A helical histidine, able both to pack against nonpolar side chains and to form hydrogen bonds, stood out among the many arginines of the site studied here. The target was an HTH arsR-type domain-containing protein from Thermococci, with the sequence: MRIRDLVESLSEKQKKTVMSCLERCGIYDLDEEIEPYPTDKTRRFLRVIANPIRFGILKMLIDRWMCVCLIAKALDVDQTLISHHIRILKEIDLLEERKEGKLRFYRVNKEKLAEYFGAIMEELKYERPSEGG

The starting design was a helical minibinder of 86 residues: NEELRELLRYLRILRVALRVMRARGQGERVDIRAEVEAEFGDDEAEADEVEALVKEIVDDEGPDGYEDLLRFYRYSHREVLRAERQ

This is the structural model for those sequences.
Amino acid sequence: MRIRDLVESLSEKQKKTVMSCLERCGIYDLDEEIEPYPTDKTRRFLRVIANPIRFGILKMLIDRWMCVCLIAKALDVDQTLISHHIRILKEIDLLEERKEGKLRFYRVNKEKLAEYFGAIMEELKYERPSEGG
Amino acid sequence: NEELRELLRYLRILRVALRVMRARGQGERVDIRAEVEAEFGDDEAEADEVEALVKEIVDDEGPDGYEDLLRFYRYSHREVLRAERQ
């Protein structure tokens, strides 16, 4: 929806105030389209990584392969709960899996992780300093 | 084997979590400890451990997690049964 449409939906008093300060508020184009909410993909990703145990797992698995037993010892968390969190991370493709003998090892899928962060940066319009000109 | 034993324990814990989530979704009060004891027995140490795990899982899944967790449980349970017959 356009910023113009949002402004037109305000009371006359509010509209007058907003119209008097557009440039100070960073509003340079009333016809700019705004997407107010994150995509479902971004919302789910953020919810998944906000859990402190899951974030700790990502930190441990970013640069190395680990089995559930080692992860559980490092975080001092029950192995069943670690398995629960591994399941959730796998469901959004954040982990690679490899079998070595009788154990399963996991590592962060860095390409997928970068894809999620790239989507967030695009939604938030993050730009490198030279891009804006 | 050890991997299968751990999966079976996880599935039993999930079964309790799913009962709790279903009851709460229906607006019912649920005694989590009673549900744990019905599944795992009344040994205090094990019931304490399992109850804590169930609460963590239920809180993490939230009110909207029931259908996805149930789907995972049903698939995993079927695969375990298939594996045990072979």

All structures and effects on binding described here were predicted, and none was measured. Each mutant was made from the baseline, the best design up to that point, and compared with it.

## Arginine 9 to histidine

Mutating binder arginine 9 to histidine, in the first helix, was predicted to be harmless but brought no gain. The starting design could not be placed reliably on the target, so there were no earlier contacts to compare. The histidine only grazed target Thr80, and the starting design remained the baseline.

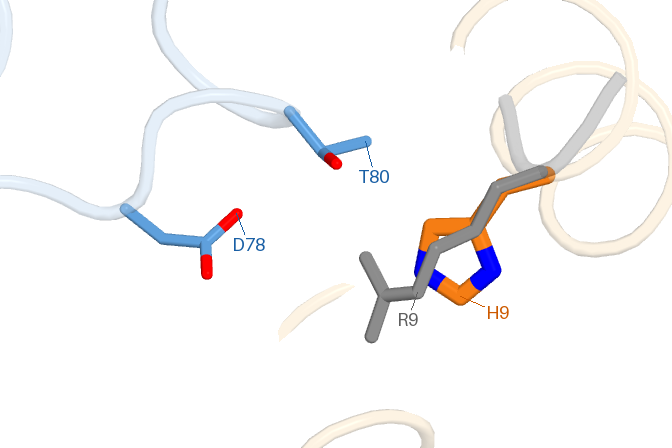
Arginine 9 to histidine, with the old side chain in gray, the new one in orange and target Asp78 and Thr80 in blue. Here and below, any dashes link polar atoms that lie close in one sampled model; the text goes by what most predictions agree on, which may be fewer bonds.

## Isoleucine 13 to serine

A predicted gain followed the mutation of isoleucine 13 to serine, also in the binder's first helix. The serine made no lasting contact with the target, so direct contacts did not explain the result. A smaller side chain may have let the helix settle more easily beside the target. This mutant became the baseline.

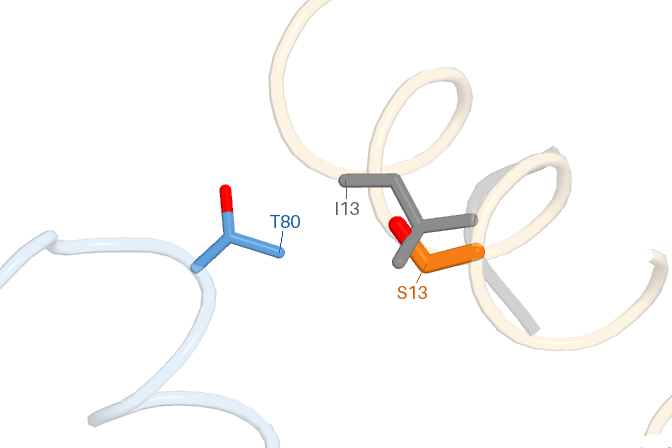
Isoleucine 13 to serine, shown with target Thr80.

## Leucine 69 to glutamate

In the binder's fourth helix, leucine 69 to glutamate was predicted to destabilize the complex. The leucine had lightly touched target Arg87, and although glutamate might in principle pair with that arginine, the mutant had no reliable binding position. The leucine may have mattered more for the binder's own packing, and it was retained.

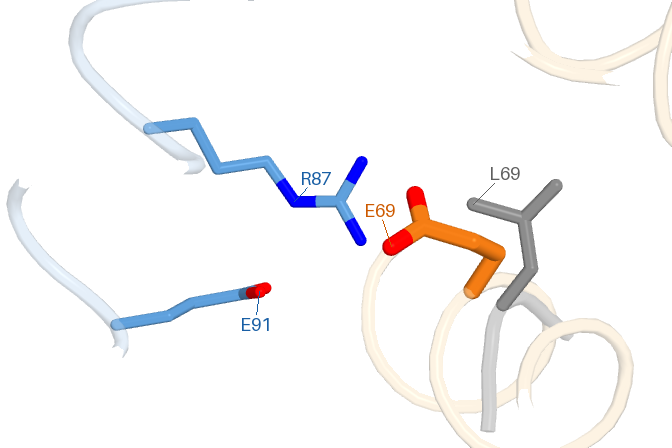
Leucine 69 to glutamate, laid onto the baseline pose, with target Arg87 and Glu91.

## Leucine 53 to aspartate

Changing leucine 53 to aspartate, in the binder's third helix, produced a large predicted loss. The leucine had rested against target Thr80, Leu81 and His84, whereas the mutant could not be docked with confidence. A short, charged side chain probably suited this partly nonpolar patch poorly, and the mutation was discarded.

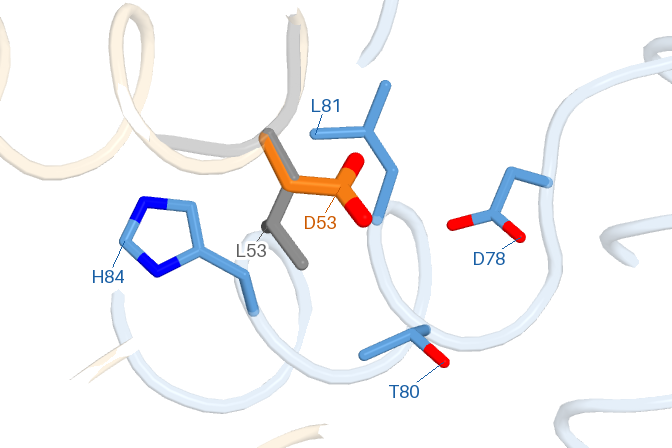
Leucine 53 to aspartate, laid onto the baseline pose, with target Asp78, Thr80, Leu81 and His84.

## Arginine 9 to glycine

Binder arginine 9 to glycine was predicted to be very harmful and was not kept. In the baseline, the arginine formed a salt bridge with target Asp78 and a hydrogen bond to Thr80; with glycine, the binder's placement became uncertain. Since histidine had been tolerated, albeit in the starting design, the loss may have reflected glycine's tendency to loosen a helix as well as the missing contacts.

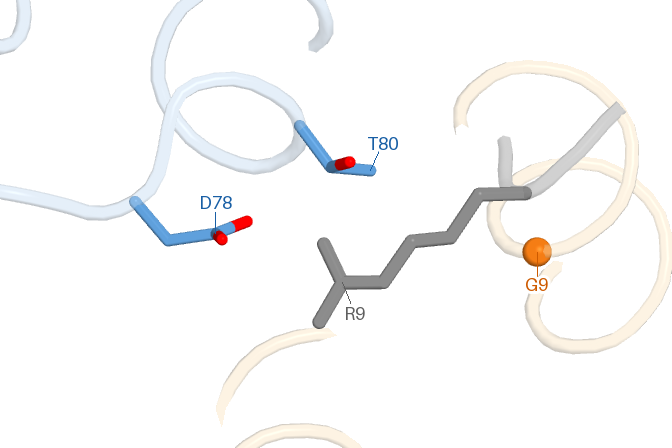
Arginine 9 to glycine, shown with target Asp78 and Thr80.

## Glutamate 3 to tyrosine

Near the start of the binder's first helix, glutamate 3 to tyrosine left predicted stability essentially unchanged. The glutamate had brushed target Lys102 and Arg104, and the tyrosine brushed only Arg104. Elsewhere, binder Glu61 came close to the like charge of target Glu91. The baseline stood.

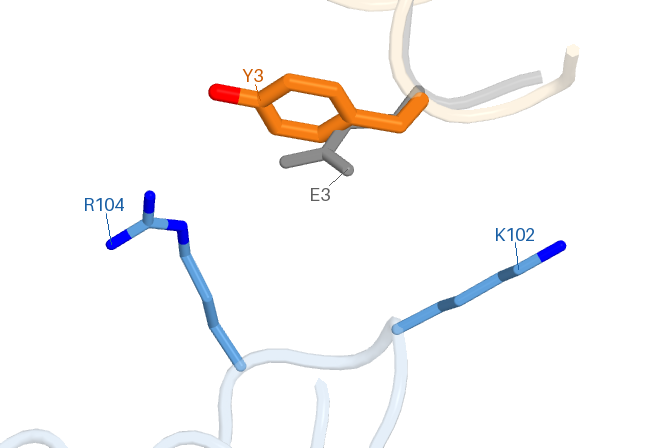
Glutamate 3 to tyrosine, shown with target Lys102 and Arg104.

## Glutamate 3 to methionine

At the same binder position, glutamate 3 to methionine was predicted to be harmful. The glancing contacts with target Lys102 and Arg104 gave way to a poorly defined complex. Loss of charge alone could not account for this, because tyrosine had been tolerated, and the contacts offered no other explanation. Glutamate was retained.

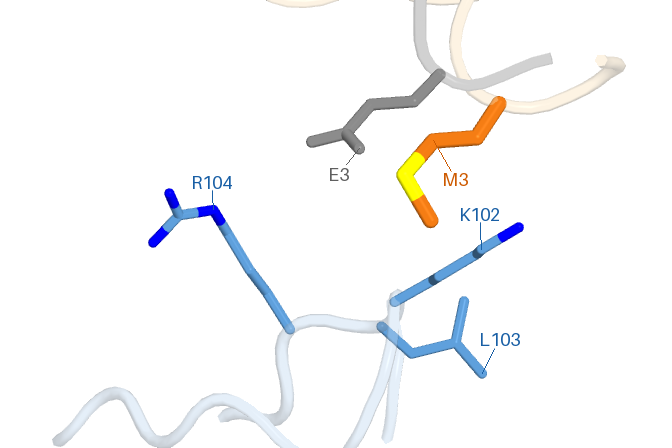
Glutamate 3 to methionine, shown with target Lys102, Leu103 and Arg104.

## Tyrosine 10 to methionine

Tyrosine 10 to methionine, in the binder's first helix, was predicted to be neutral. The tyrosine had packed against target Thr80, His84 and Arg87 and hydrogen bonded to the histidine and arginine. Methionine kept only the packing on His84, and the binder shifted. Binder Glu6 lost its contacts with target Gln79 and Thr80, and binder Arg9 its salt bridge with target Asp78.

In apparent compensation, binder Asp60 gained a hydrogen bond to target Asn51, while binder Glu61 gained a salt bridge and a backbone hydrogen bond with target Arg47. The mutation was not carried forward.

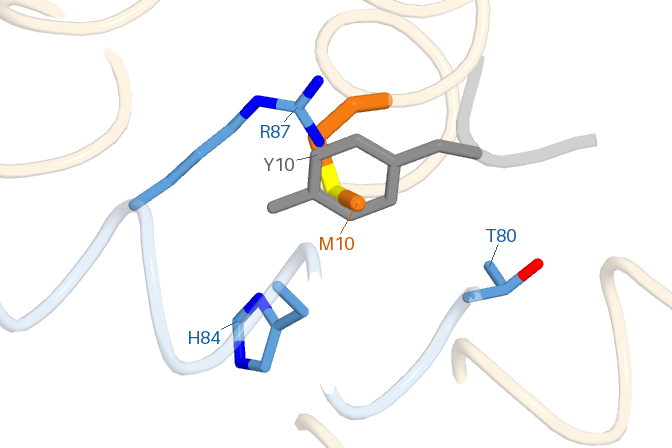
Tyrosine 10 to methionine, shown with target Thr80, His84 and Arg87.

## Leucine 14 to glutamate

One turn further along the binder helix, leucine 14 to glutamate was predicted to destabilize the complex severely. The leucine had only skimmed target Arg87, yet the mutant lacked a well-defined binding position and was dropped. As at binder position 69, the charge may have disturbed nonpolar packing that supported the binding face.

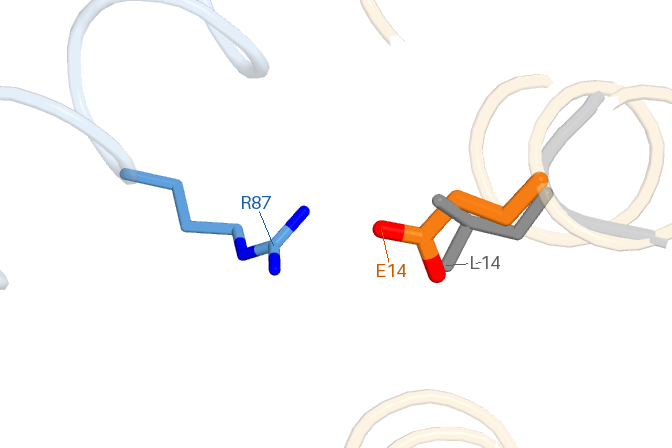
Leucine 14 to glutamate, laid onto the baseline pose, with target Arg87.

## Tyrosine 10 to serine

Mutating binder tyrosine 10 to serine gave a predicted loss, and the baseline was unchanged. No dependable arrangement replaced the ring's contacts with target Thr80, His84 and Arg87. Methionine had shown that the ring and its hydroxyl were dispensable, so serine was probably too short to reach the target helix.

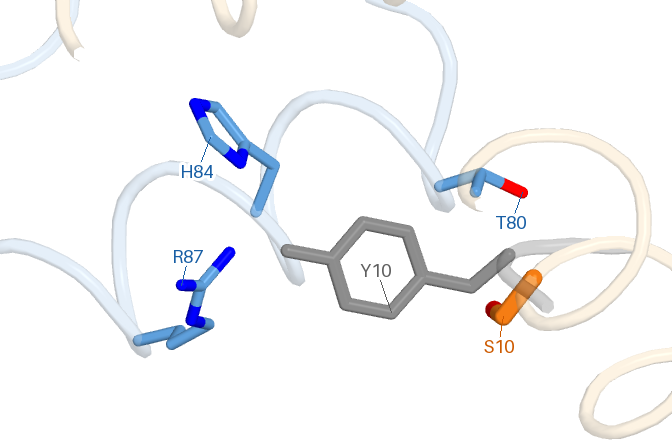
Tyrosine 10 to serine, laid onto the baseline pose, with target Thr80, His84 and Arg87.

## Phenylalanine 72 to glutamine

Phenylalanine 72 to glutamine, in the binder's fourth helix, was predicted to be harmful. The ring had lain against target Arg87, and without it the binding geometry was uncertain. Arginine offers a hydrocarbon stem as well as a charge, and a polar amide probably made a poorer packing partner for it. The mutant was set aside.

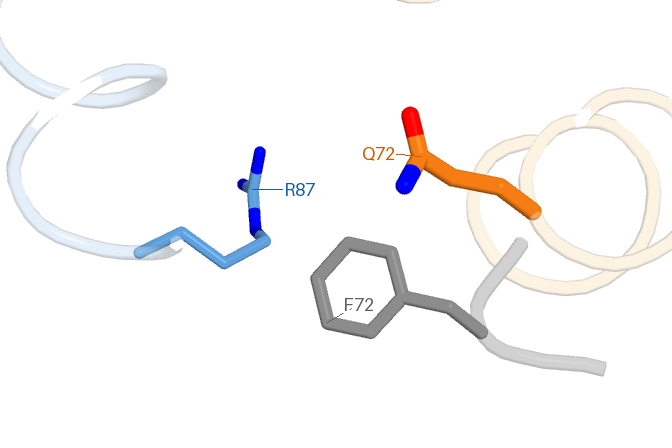
Phenylalanine 72 to glutamine, shown with target Arg87.

## Isoleucine 57 to valine

In the binder's third helix, isoleucine 57 to valine was predicted to destabilize the complex. Isoleucine had packed against target His84, but the valine mutant could not be positioned reliably. Valine is only one carbon smaller, which suggested that the fit against the histidine needed the full reach of isoleucine. The baseline was kept.

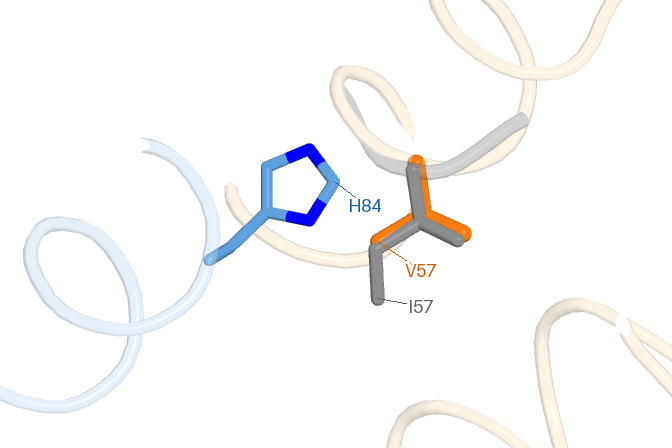
Isoleucine 57 to valine, shown with target His84.

## Aspartate 59 to alanine

Aspartate 59 to alanine, in the same binder helix, was predicted to be harmless, with no gain. The salt bridge to target Arg47 disappeared, but the backbone hydrogen bond to that residue survived. Binder Glu6 also stopped packing against target Gln79. Neither lost contact seemed essential, and the baseline stayed as it was.

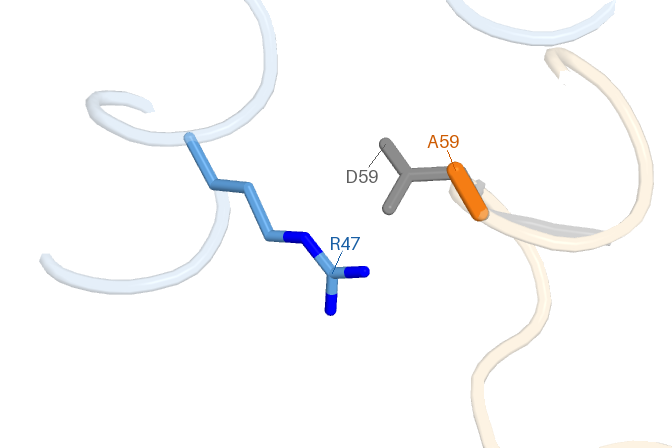
Aspartate 59 to alanine, shown with target Arg47.

## Tyrosine 10 to glutamine

Binder tyrosine 10 to glutamine brought neither a predicted gain nor a loss. Glutamine kept the packing on target Thr80 and exchanged the contacts with His84 and Arg87 for a hydrogen bond to Ser83. As the binder shifted, its Leu53 and Glu61 packed against target Asp78 and His84, respectively, and its Asp68 approached the like charge of target Glu91. Binder Glu6 and Arg9 lost their hydrogen bonds to target Thr80, and Glu6 its packing on target Gln79.

Taken with methionine and serine, this suggested that reach mattered more here than any particular chemistry. Tyrosine remained in the baseline.

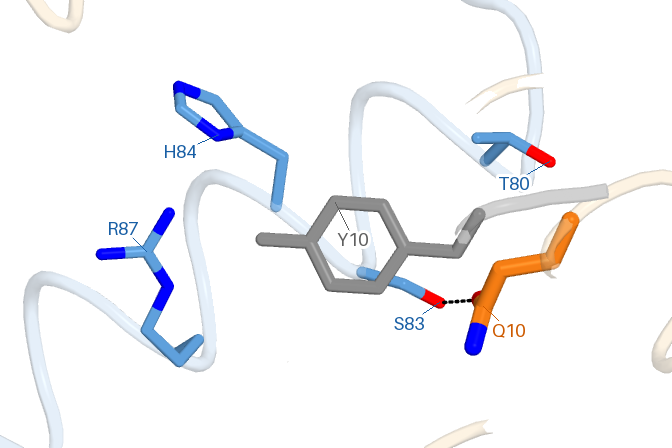
Tyrosine 10 to glutamine, shown with target Thr80, Ser83, His84 and Arg87.

## Leucine 53 to methionine

Binder leucine 53 to methionine was predicted to be helpful. Methionine kept the packing against target Thr80 and Leu81 but not His84, and the binder moved. Its Asp60 and Glu61 gained backbone hydrogen bonds to target Arg47, and Asp60 also bonded to target Asn51. Meanwhile, binder Glu6 lost its contacts with target Gln79 and Thr80, and binder Tyr10 its hydrogen bond to target Arg87.

Unlike aspartate, methionine preserved a nonpolar contact, and its flexibility may have allowed the third helix to seat more favorably. The mutation joined Ser13 in the new baseline.

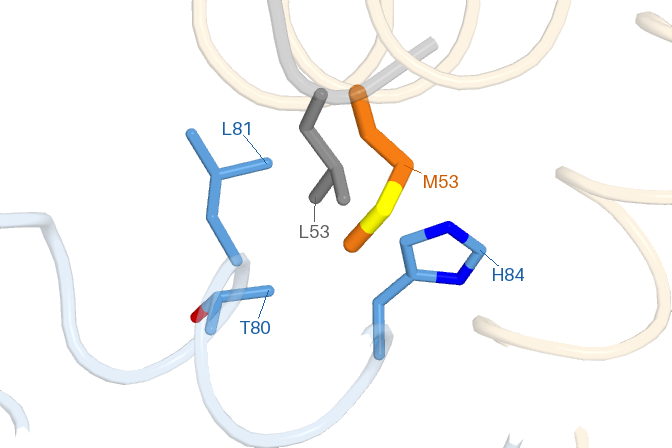
Leucine 53 to methionine, shown with target Thr80, Leu81 and His84.

## Phenylalanine 72 to leucine

Changing binder phenylalanine 72 to leucine yielded a large predicted gain and was carried forward. In this baseline the ring had packed against target Arg87, Ile88 and Glu91; leucine kept Arg87 and Ile88. Further along the fourth helix, binder Tyr75 gained packing and Glu79 a salt bridge with target Lys90. Binder Met53 lost its packing on target Leu81, and binder Asp60 its backbone hydrogen bond to target Arg47. Leucine probably supplied the nonpolar surface that glutamine lacked, while being compact enough to let the helix approach Lys90.

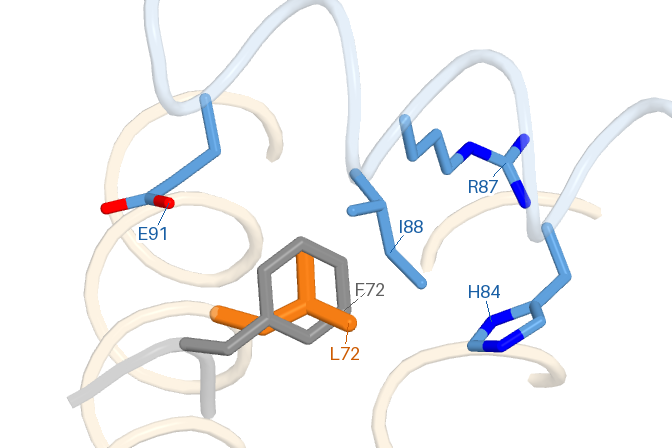
Phenylalanine 72 to leucine, shown with target His84, Arg87, Ile88 and Glu91.

## The resulting design

The best design combined isoleucine 13 to serine, leucine 53 to methionine and phenylalanine 72 to leucine. It had a confidently modelled interface and represented a large predicted gain over the start. Its sequence was: NEELRELLRYLRSLRVALRVMRARGQGERVDIRAEVEAEFGDDEAEADEVEAMVKEIVDDEGPDGYEDLLRLYRYSHREVLRAERQ

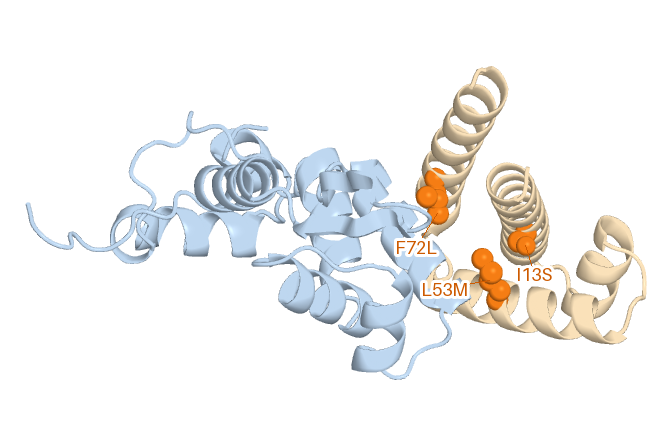
The whole final complex, with the target in pale blue, the binder in pale orange and the side chains that differ from the start as orange spheres.

The predictions favored a binder that packed closely along the target helix bearing His84. Binder Tyr10 and Ile57 met the histidine itself, while Met53 lay against target Thr80, Glu56 against Leu81, Leu72 against Arg87 and Ile88, and Tyr75 against Lys90 and Glu91. The preferred side chains were flexible and nonpolar at position 53, compact and nonpolar at 72, isoleucine rather than valine at 57, and serine rather than isoleucine at 13. Position 10 accepted varied side chains of sufficient length.

Around this core, the favored design answered a largely basic surface with acidic residues. Binder Glu3 paired with target Arg104, Asp60 with Arg54 and Asn51, Glu61 with Arg47, Asp68 with Arg43, Arg44 and Arg47, and Glu79 with Lys90. Binder Arg71 paired with target Asp40, despite lying near Arg43. Most of these pairs were not tested individually, and acidity was not welcome everywhere. The predictions disfavored acidic replacements for the binder leucines at 14, 53 and 69, along with methionine at 3, glycine at 9, serine at 10 and glutamine at 72.